A tyrosine on one helix of the target, an ACT domain-containing protein from Candidatus Azambacteria, offers an aromatic ring amid a surface rich in lysines and aspartates. Against this surface lie the two helices of a 69-residue minibinder.

Target sequence: MMKEFTIICENEVGVLSRITDTLKEKNINITDITSHVVGDKGIVTLSVADKDDYGALKALRKAGFTPLVEDGVVIKIKDKPGALAAAARKLKEAKIDIKTTHIVIREKNHAFVALTASNPKKMRKILKDYLI

Starting binder: QTLKERLLMSLEGAHSDLVNTKAKLEAIEAELEAAGGKYEDALIEVQRAIKDVEKTKNAVIEALFAVEN

Computed backbone of the complex, before any changes:
């Protein structure tokens, strides 16, 4: 009964507090939240109850954030040829169609890639070891 | 009450109904999983239904944004 969102934002002091305050102001309970700083970007993953998914999206967009609209994940892969293809092959073998792929950040030896797919729950399970 | 307000209210009602339907199907899924494979075909179809409800819920959310805009 949960909806997961991923927010890619500028790495600035207090951005996590701004996100949590935005949802708290609307009385939306956050059931899980994690954040990562990668270069000049922040990657925040949060979960809310399904009943709050529209309200959370609306509030976050109004506050200037751009949460992933489709069910997506951010994965961490090695920044070398074939690493994305290896993750994509796992999804293909599980008959999961990748809808979008977007490299969010490259940092030294890793790339952080946003994916959306036809079966997000199964995608998260298949890519468990890549999730950030 | 404006047309926009009536449409938003109706779509929010549809969203709420889909949330409730998903929760009911997830409870059924849990029961079928606890049955240890006795109802494997039913489990597969319920999992399909959950996925379809989620897709429909997301479409209602997009309609809400389109009316709001």
């Amino acid at each position: 009964m949960m909806k997961e969102f991923t927010i890619i934002c500028e790495n600035e002091v207090g951005v996590l507090s701004r996100i949590t305050d935005t949802l708290k102001e609307k009385n939306i309970n956050i059931t899980d939240i994690t954040s990562h700083v990668v270069g000049d970007k922040g990657i925040v993953t949060l979960s809310v109850a399904d009943k709050d998914d529209y309200g959370a999206l609306k509030a976050l967009r109004k506050a200037g954030f751009t949460p992933l609209v489709e069910d997506g994940v951010v994965i961490k892969i090695k920044d070398k040829p074939g690493a994305l293809a290896a993750a994509a092959r796992k999804l293909k073998e599980a008959k999961i169609d990748i809808k979008t792929t977007h490299i969010v950040i490259r940092e030294k030896n890793h790339a952080f890639v946003a994916l959306t797919a036809s079966n997000p729950k199964k995608m998260r399970k298949i890519l468990k070891d890549y999730l950030i | 009450q404006t047309l926009k307000e009536r449409l938003l209210m109706s779509l929010e009602g549809a969203h709420s109904d889909l949330v409730n339907t998903k929760a009911k199907l997830e409870a059924i899924e849990a029961e079928l999983e606890a049955a240890g494979g006795k109802y494997e075909d039913a489990l597969i179809e319920v999992q399909r239904a959950i996925k379809d409800v989620e897709k429909t819920k997301n479409a209602v959310i997009e309609a809400l944004f389109a009316v709001e805009n």

All structures and outcomes here are computed, and none has been confirmed by experiment. In the starting complex, binder Ile61, Leu64 and Phe65 gather around that tyrosine, Tyr54, while binder His15, Lys22 and Lys57 engage the target's acidic pair, Asp50 and Asp53. Every mutation is made in the binder, and each variant is compared with its parent, the best design up to that point.

Upon mutation of glutamate 54 to alanine, the complex is predicted to form as readily as before. This second-helix glutamate pairs with target Lys3 but also lies near target Asp50 and Asp71. Alanine gives up attraction and repulsion together, and the two may cancel. The parent is kept.

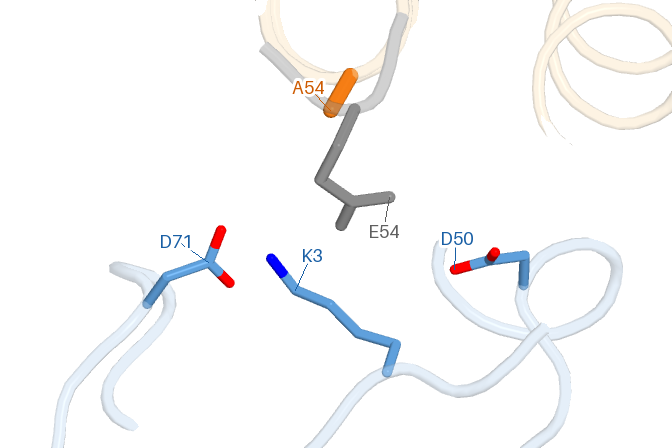
Glutamate 54 to alanine, with the old side chain in gray, the new one in orange, and target Lys3, Asp50 and Asp71 in blue. In every panel, a dashed line is a polar contact in that particular model; some don't hold up in repeat predictions, and the text doesn't count them.

Modelling glutamate 29 to methionine together with leucine 64 to phenylalanine suggests poorer binding. In the parent, Glu29 only grazes target Lys121, and Leu64 rests on target Tyr54. The variant cannot be placed reliably on the target, and the loss cannot be assigned to either mutation.

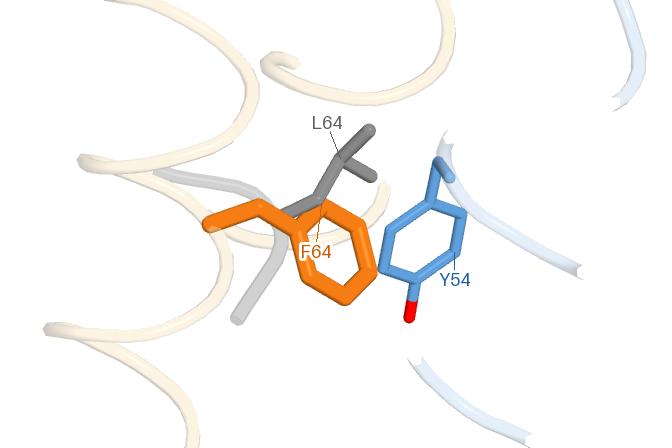
Leucine 64 to phenylalanine, beside target Tyr54.

The variant combining glutamate 26 to methionine with leucine 64 to tyrosine is predicted to bind more weakly than the parent. Glu26, on the first helix, lies against target Met1 and hydrogen bonds to its backbone, which a methionine side chain cannot do well. That loss or the larger ring at position 64 could be responsible, but the new arrangement is uncertain.

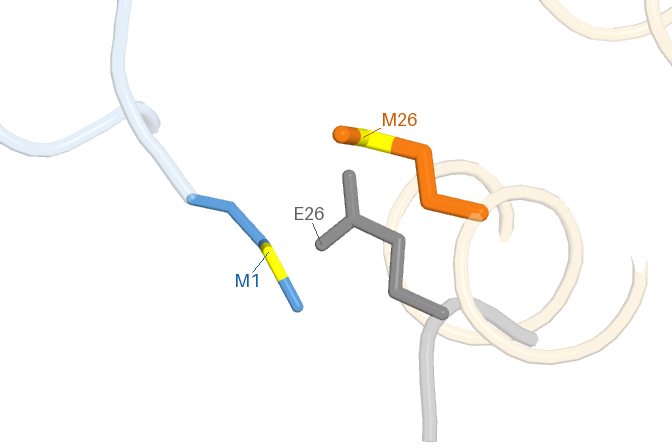
Glutamate 26 to methionine, beside target Met1.

The isoleucine 44 to aspartate variant, modelled with the target, is seemingly a stronger binder. Neither side chain at this second-helix position holds a lasting contact, so there is no direct explanation. Elsewhere, binder Lys22 gains a hydrogen bond to the backbone of target Met2, binder Glu33 pairs with target Lys121, and binder Lys51 meets target Pro120, perhaps through a shift in seating. This variant becomes the parent.

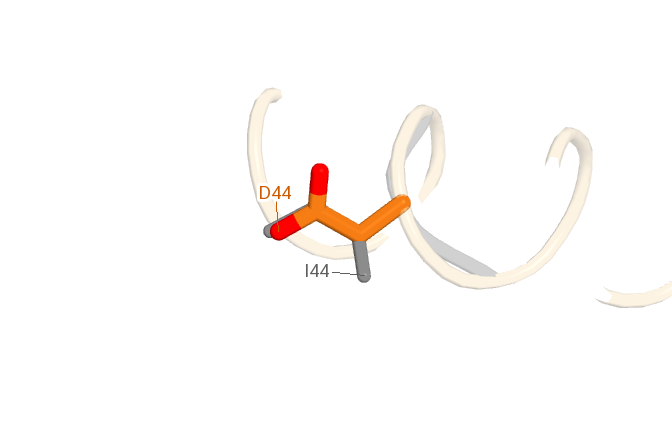
Isoleucine 44 to aspartate, with the old binder superimposed on the new pose and no target residue near enough to draw.

Changing lysine 51 to glutamate gives about the same predicted affinity. The binder's lysine leans on target Ser118 and Pro120, whereas glutamate hydrogen bonds to the backbone of target Asn119. That bond may offset losses elsewhere, including the one between binder Lys22 and target Met2. The mutation is not retained.

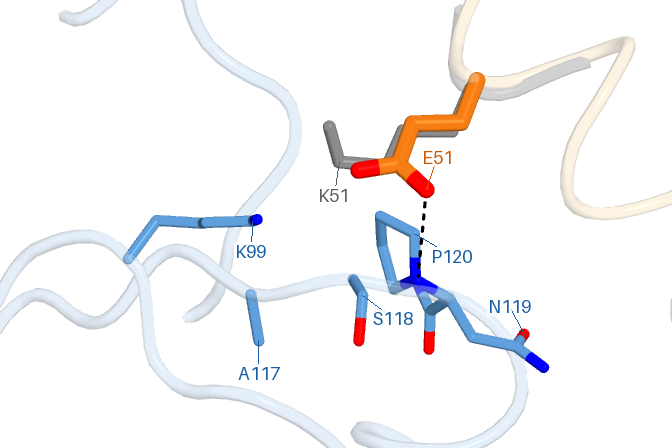
Lysine 51 to glutamate, near target Ser118, Asn119 and Pro120.

Mutating glutamate 68 to arginine is expected to leave binding intact. Near the end of the second helix, a salt bridge to target Lys58 gives way to a meeting of like charges. However, the arginine hydrogen bonds to target Tyr54, and binder His15 also reaches that ring, which may compensate. The parent stays.

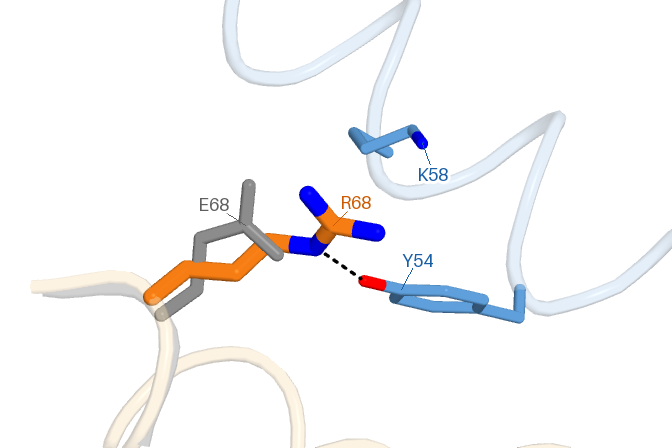
Glutamate 68 to arginine, beside target Tyr54 and Lys58.

Upon mutation of lysine 55 to serine, the complex is predicted to form more readily. The lysine has no stable partner, whereas the short serine hydrogen bonds to target Glu70. Binder Lys51 now pairs with the same glutamate, and binder Asp44 bonds to target Asn119. A smaller side chain plausibly lets the second helix settle closer. Ser55 is carried forward alongside Asp44.

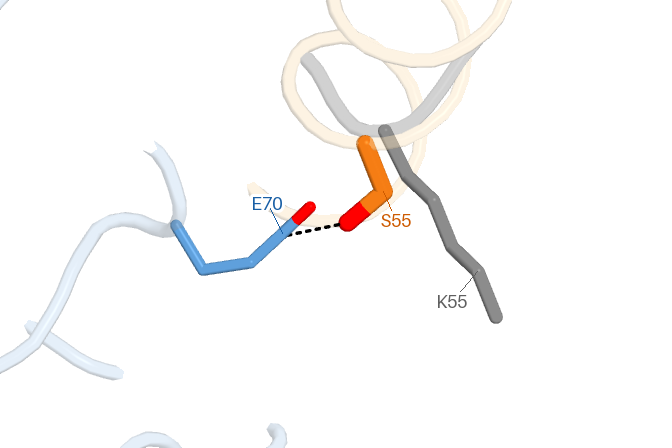
Lysine 55 to serine, beside target Glu70.

Modelling histidine 15 to aspartate suggests far poorer binding. This first-helix histidine hydrogen bonds to target Asp53. No dependable arrangement emerges for the variant, but a carboxylate facing an aspartate would probably replace that bond with repulsion.

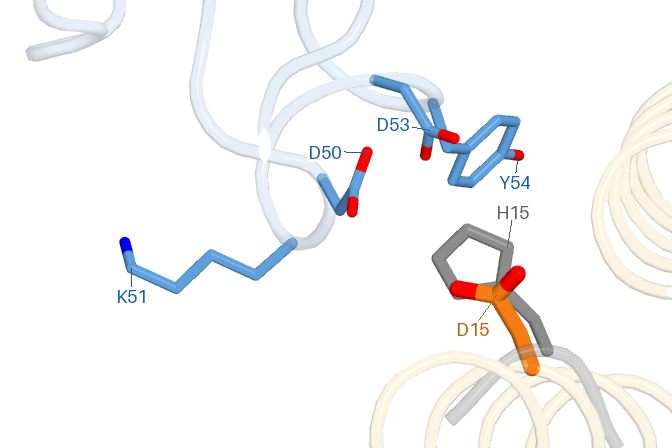
Histidine 15 to aspartate, near target Asp50, Lys51, Asp53 and Tyr54.

The variant carrying leucine 64 to phenylalanine alone is expected to bind more weakly than the parent. Phenylalanine still lies against target Tyr54, but the neighbouring binder Phe65 loses touch with target Arg61. The extra bulk may disturb the fit, consistent with both earlier variants that place a ring here.

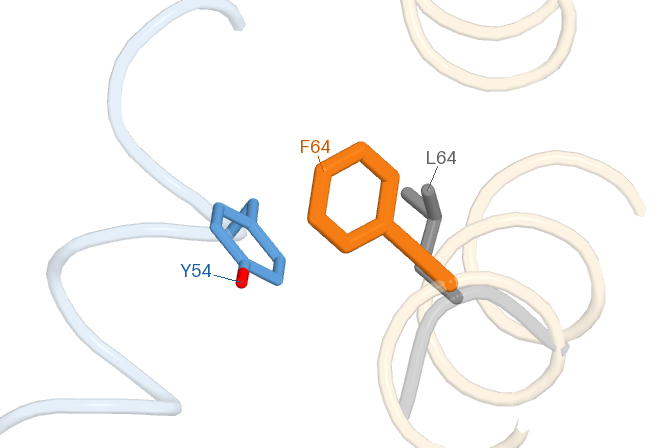
Leucine 64 to phenylalanine as a single mutation, beside target Tyr54.

The asparagine 58 to tryptophan variant, as modelled, appears to be a weaker binder. The asparagine hydrogen bonds to target Lys3, Glu70 and the backbone of Val69. Tryptophan instead presses against target Lys3, Leu57 and Val69, while the binder's first helix loses polar links to target Met1, Met2 and Lys121. Added packing apparently does not repay the lost bonds.

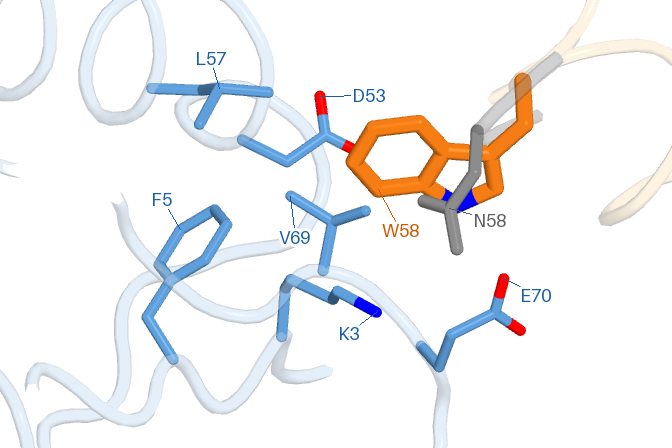
Asparagine 58 to tryptophan, among target Lys3, Leu57, Val69 and Glu70.

Combining glutamate 26 to aspartate with glutamate 68 to phenylalanine brings a large loss of predicted affinity. In this parent, Glu26 bonds to the backbone of target Met1, and Glu68 only brushes target Lys58. Aspartate may be too short for its partner, or the new ring may crowd target Tyr54. The variant's placement is too uncertain to tell.

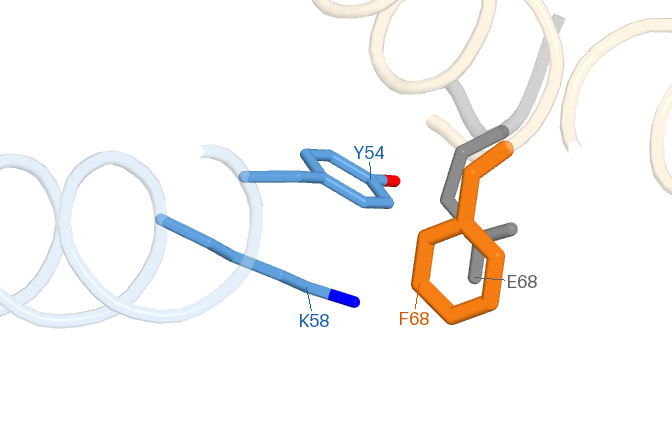
Glutamate 68 to phenylalanine near target Tyr54 and Lys58, with the variant superimposed on the parent's pose.

Mutating lysine 57 to tyrosine is expected to lower binding sharply. The lysine forms salt bridges with both Asp50 and Asp53 of the target. The variant finds no convincing position, probably because a bulky neutral ring cannot balance this concentration of negative charge.

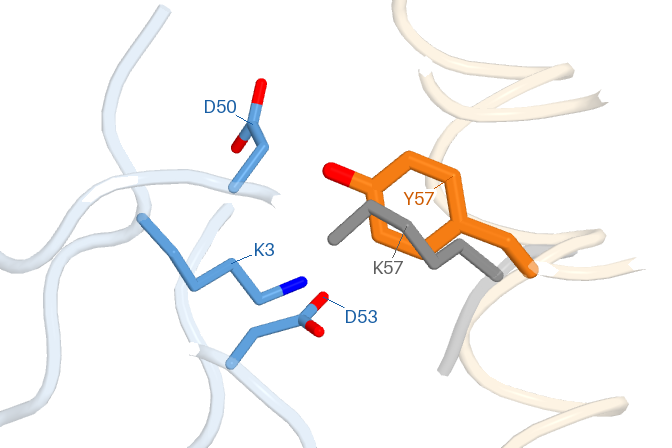
Lysine 57 to tyrosine, near target Lys3, Asp50 and Asp53.

Upon mutation of glutamate 29 to aspartate and lysine 51 to serine, the complex is predicted to form more readily. Asp29 keeps the salt bridge that Glu29 by now makes with target Lys121. Ser51 stays against target Pro120 but gives up the lysine's contacts with target Glu70 and Ser118, and binder Glu33 gains a bridge to target Lys125. Shorter side chains may fit this region better, although neither can be credited alone. Both pass into the new parent.

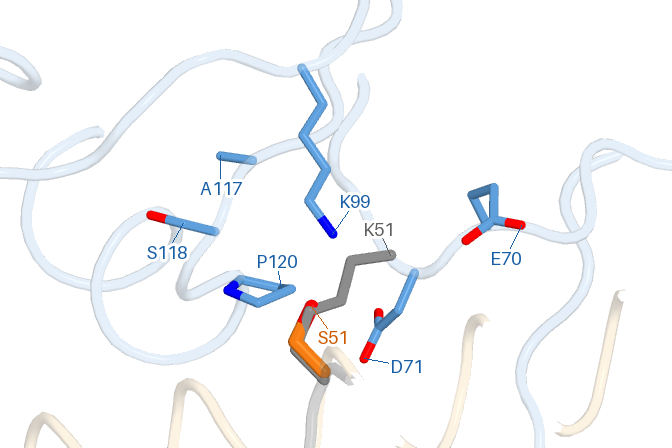
Lysine 51 to serine, near target Glu70, Ser118 and Pro120.

Modelling histidine 15 to asparagine suggests far poorer binding. Asparagine preserves the hydrogen bond to target Asp53, and binder Arg48 even gains a salt bridge to target Asp97, so the contacts do not explain the result. The histidine ring's shape, or its ability to carry positive charge, may matter.

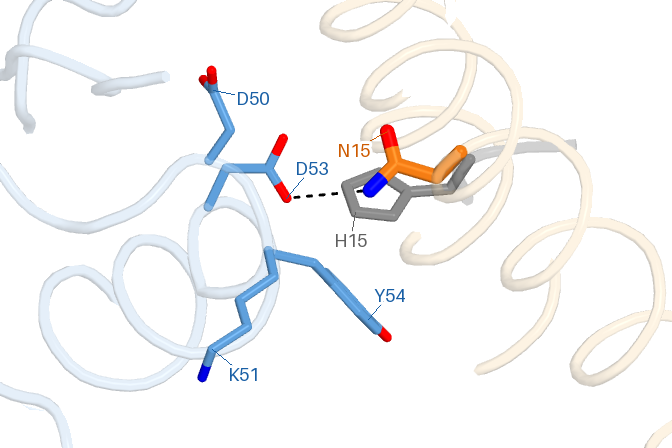
Histidine 15 to asparagine, near target Asp50, Lys51, Asp53 and Tyr54.

The variant joining lysine 57 to tyrosine with glutamate 62 to tyrosine is predicted to bind much more weakly than the parent. It removes the charges that pair with target Asp50 and Asp53 and with target Arg61, respectively, and yields no trustworthy complex. Given its effect alone, the change at position 57 may be enough to explain this.

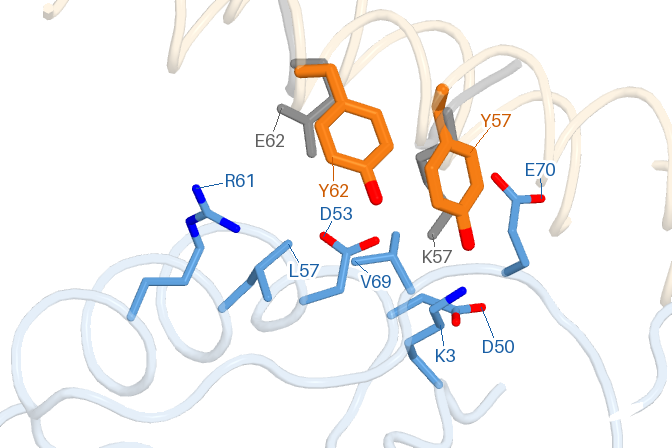
Lysine 57 to tyrosine and glutamate 62 to tyrosine, near target Asp50, Asp53 and Arg61.

The variant with histidine 15 to asparagine and aspartate 44 to glutamate is, as modelled, a far weaker binder. Asn15 still bonds to target Asp53, and Glu44 keeps the salt bridge that Asp44 now makes with target Lys122. Other links lapse, including that of binder Lys57 with target Asp50. Since Asn15 is also costly alone, it is the likelier cause.

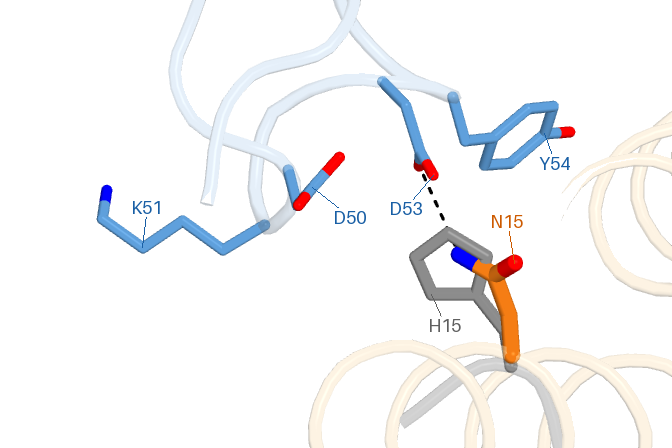
Histidine 15 to asparagine in the double variant, near target Asp50, Lys51, Asp53 and Tyr54.

Changing glutamate 68 to aspartate leaves predicted affinity about level. The shorter acid retains the salt bridge to target Lys58 but loses the hydrogen bond that Glu68 makes to target Tyr54 in this parent. That bond seems dispensable, and the parent is kept.

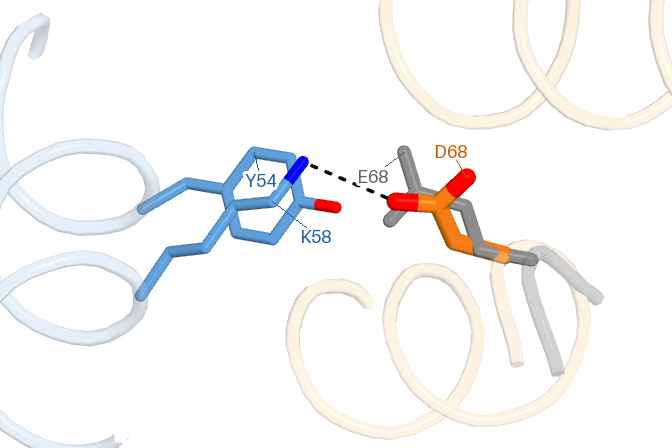
Glutamate 68 to aspartate, beside target Tyr54 and Lys58.

Mutating aspartate 44 to tyrosine and phenylalanine 65 to glutamate is expected to lower binding. Tyr44 trades the salt bridge with target Lys122 for packing on it and a bond to the backbone of target Lys95, which binder Arg48 releases. Glu65 still meets target Tyr54 and pairs with target Arg61, but no longer covers target Leu57 and Lys58. Either exchange could account for the loss.

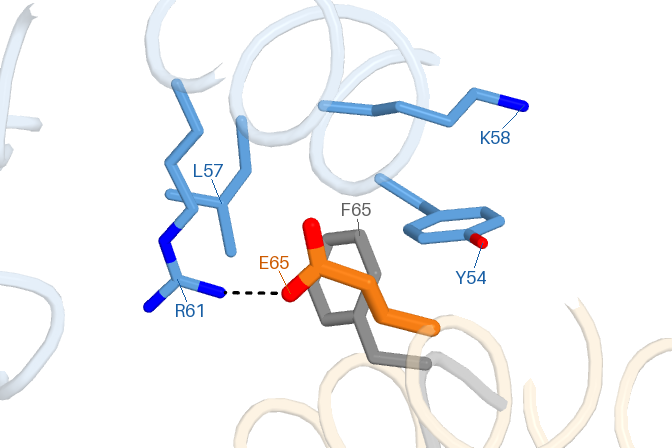
Phenylalanine 65 to glutamate, among target Tyr54, Leu57, Lys58 and Arg61.

Upon mutation of phenylalanine 65 to leucine, the complex is predicted to form as readily as the parent's. Leucine stays against target Tyr54 and Lys58 while falling short of target Leu57 and Arg61. A smaller hydrophobic side chain thus appears sufficient, but the parent is retained.

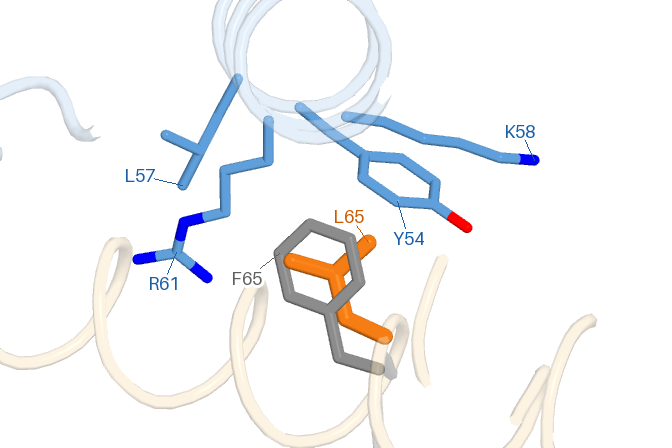
Phenylalanine 65 to leucine, among target Tyr54, Leu57, Lys58 and Arg61.

The best design overall carries four mutations: glutamate 29 to aspartate, isoleucine 44 to aspartate, lysine 51 to serine and lysine 55 to serine. Its interface is modelled with confidence, and it is predicted to bind far better than the starting design.

Final binder: QTLKERLLMSLEGAHSDLVNTKAKLEAIDAELEAAGGKYEDALDEVQRAISDVESTKNAVIEALFAVEN

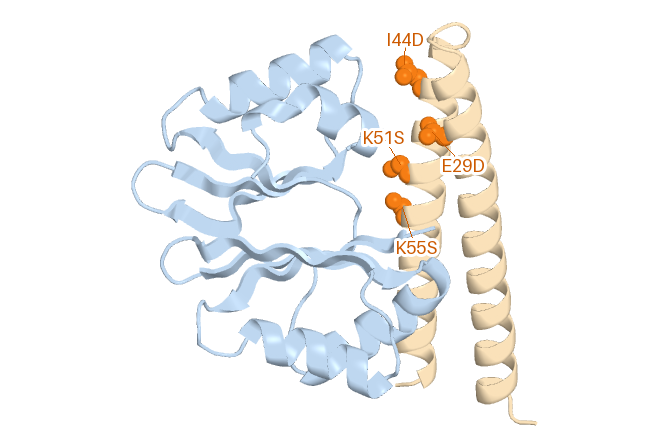
The final complex, with the target in pale blue, the binder in pale orange, and side chains that differ from the start as orange spheres.

The predictions favor a binder that meets the target's Asp50 and Asp53 with histidine at position 15 and lysine at 57, accompanied by Lys22. Every variant replacing His15 or Lys57 fares far worse, even when a hydrogen bond survives. Around target Tyr54, they favor the binder's hydrophobic group of Ile61, Leu64 and either phenylalanine or leucine at 65. Nearby binder position 68 accepts glutamate, aspartate or arginine.

Toward target Lys3, Val69 and Glu70, compact hydrogen-bonding side chains do best, namely serine at binder position 55 and asparagine at 58. The target's Lys121, Lys122 and Lys125 are matched by acids at binder positions 29, 33 and 44, with serine at 51 beside target Pro120, although Asp29 and Ser51 are supported only as a pair. Binder Glu26 is prudently kept, with the caveat that it is never changed alone. The clearest things to avoid are the loss of His15 and aromatic rings at binder positions 57, 58 and 64, where each one tried comes with weaker predicted binding.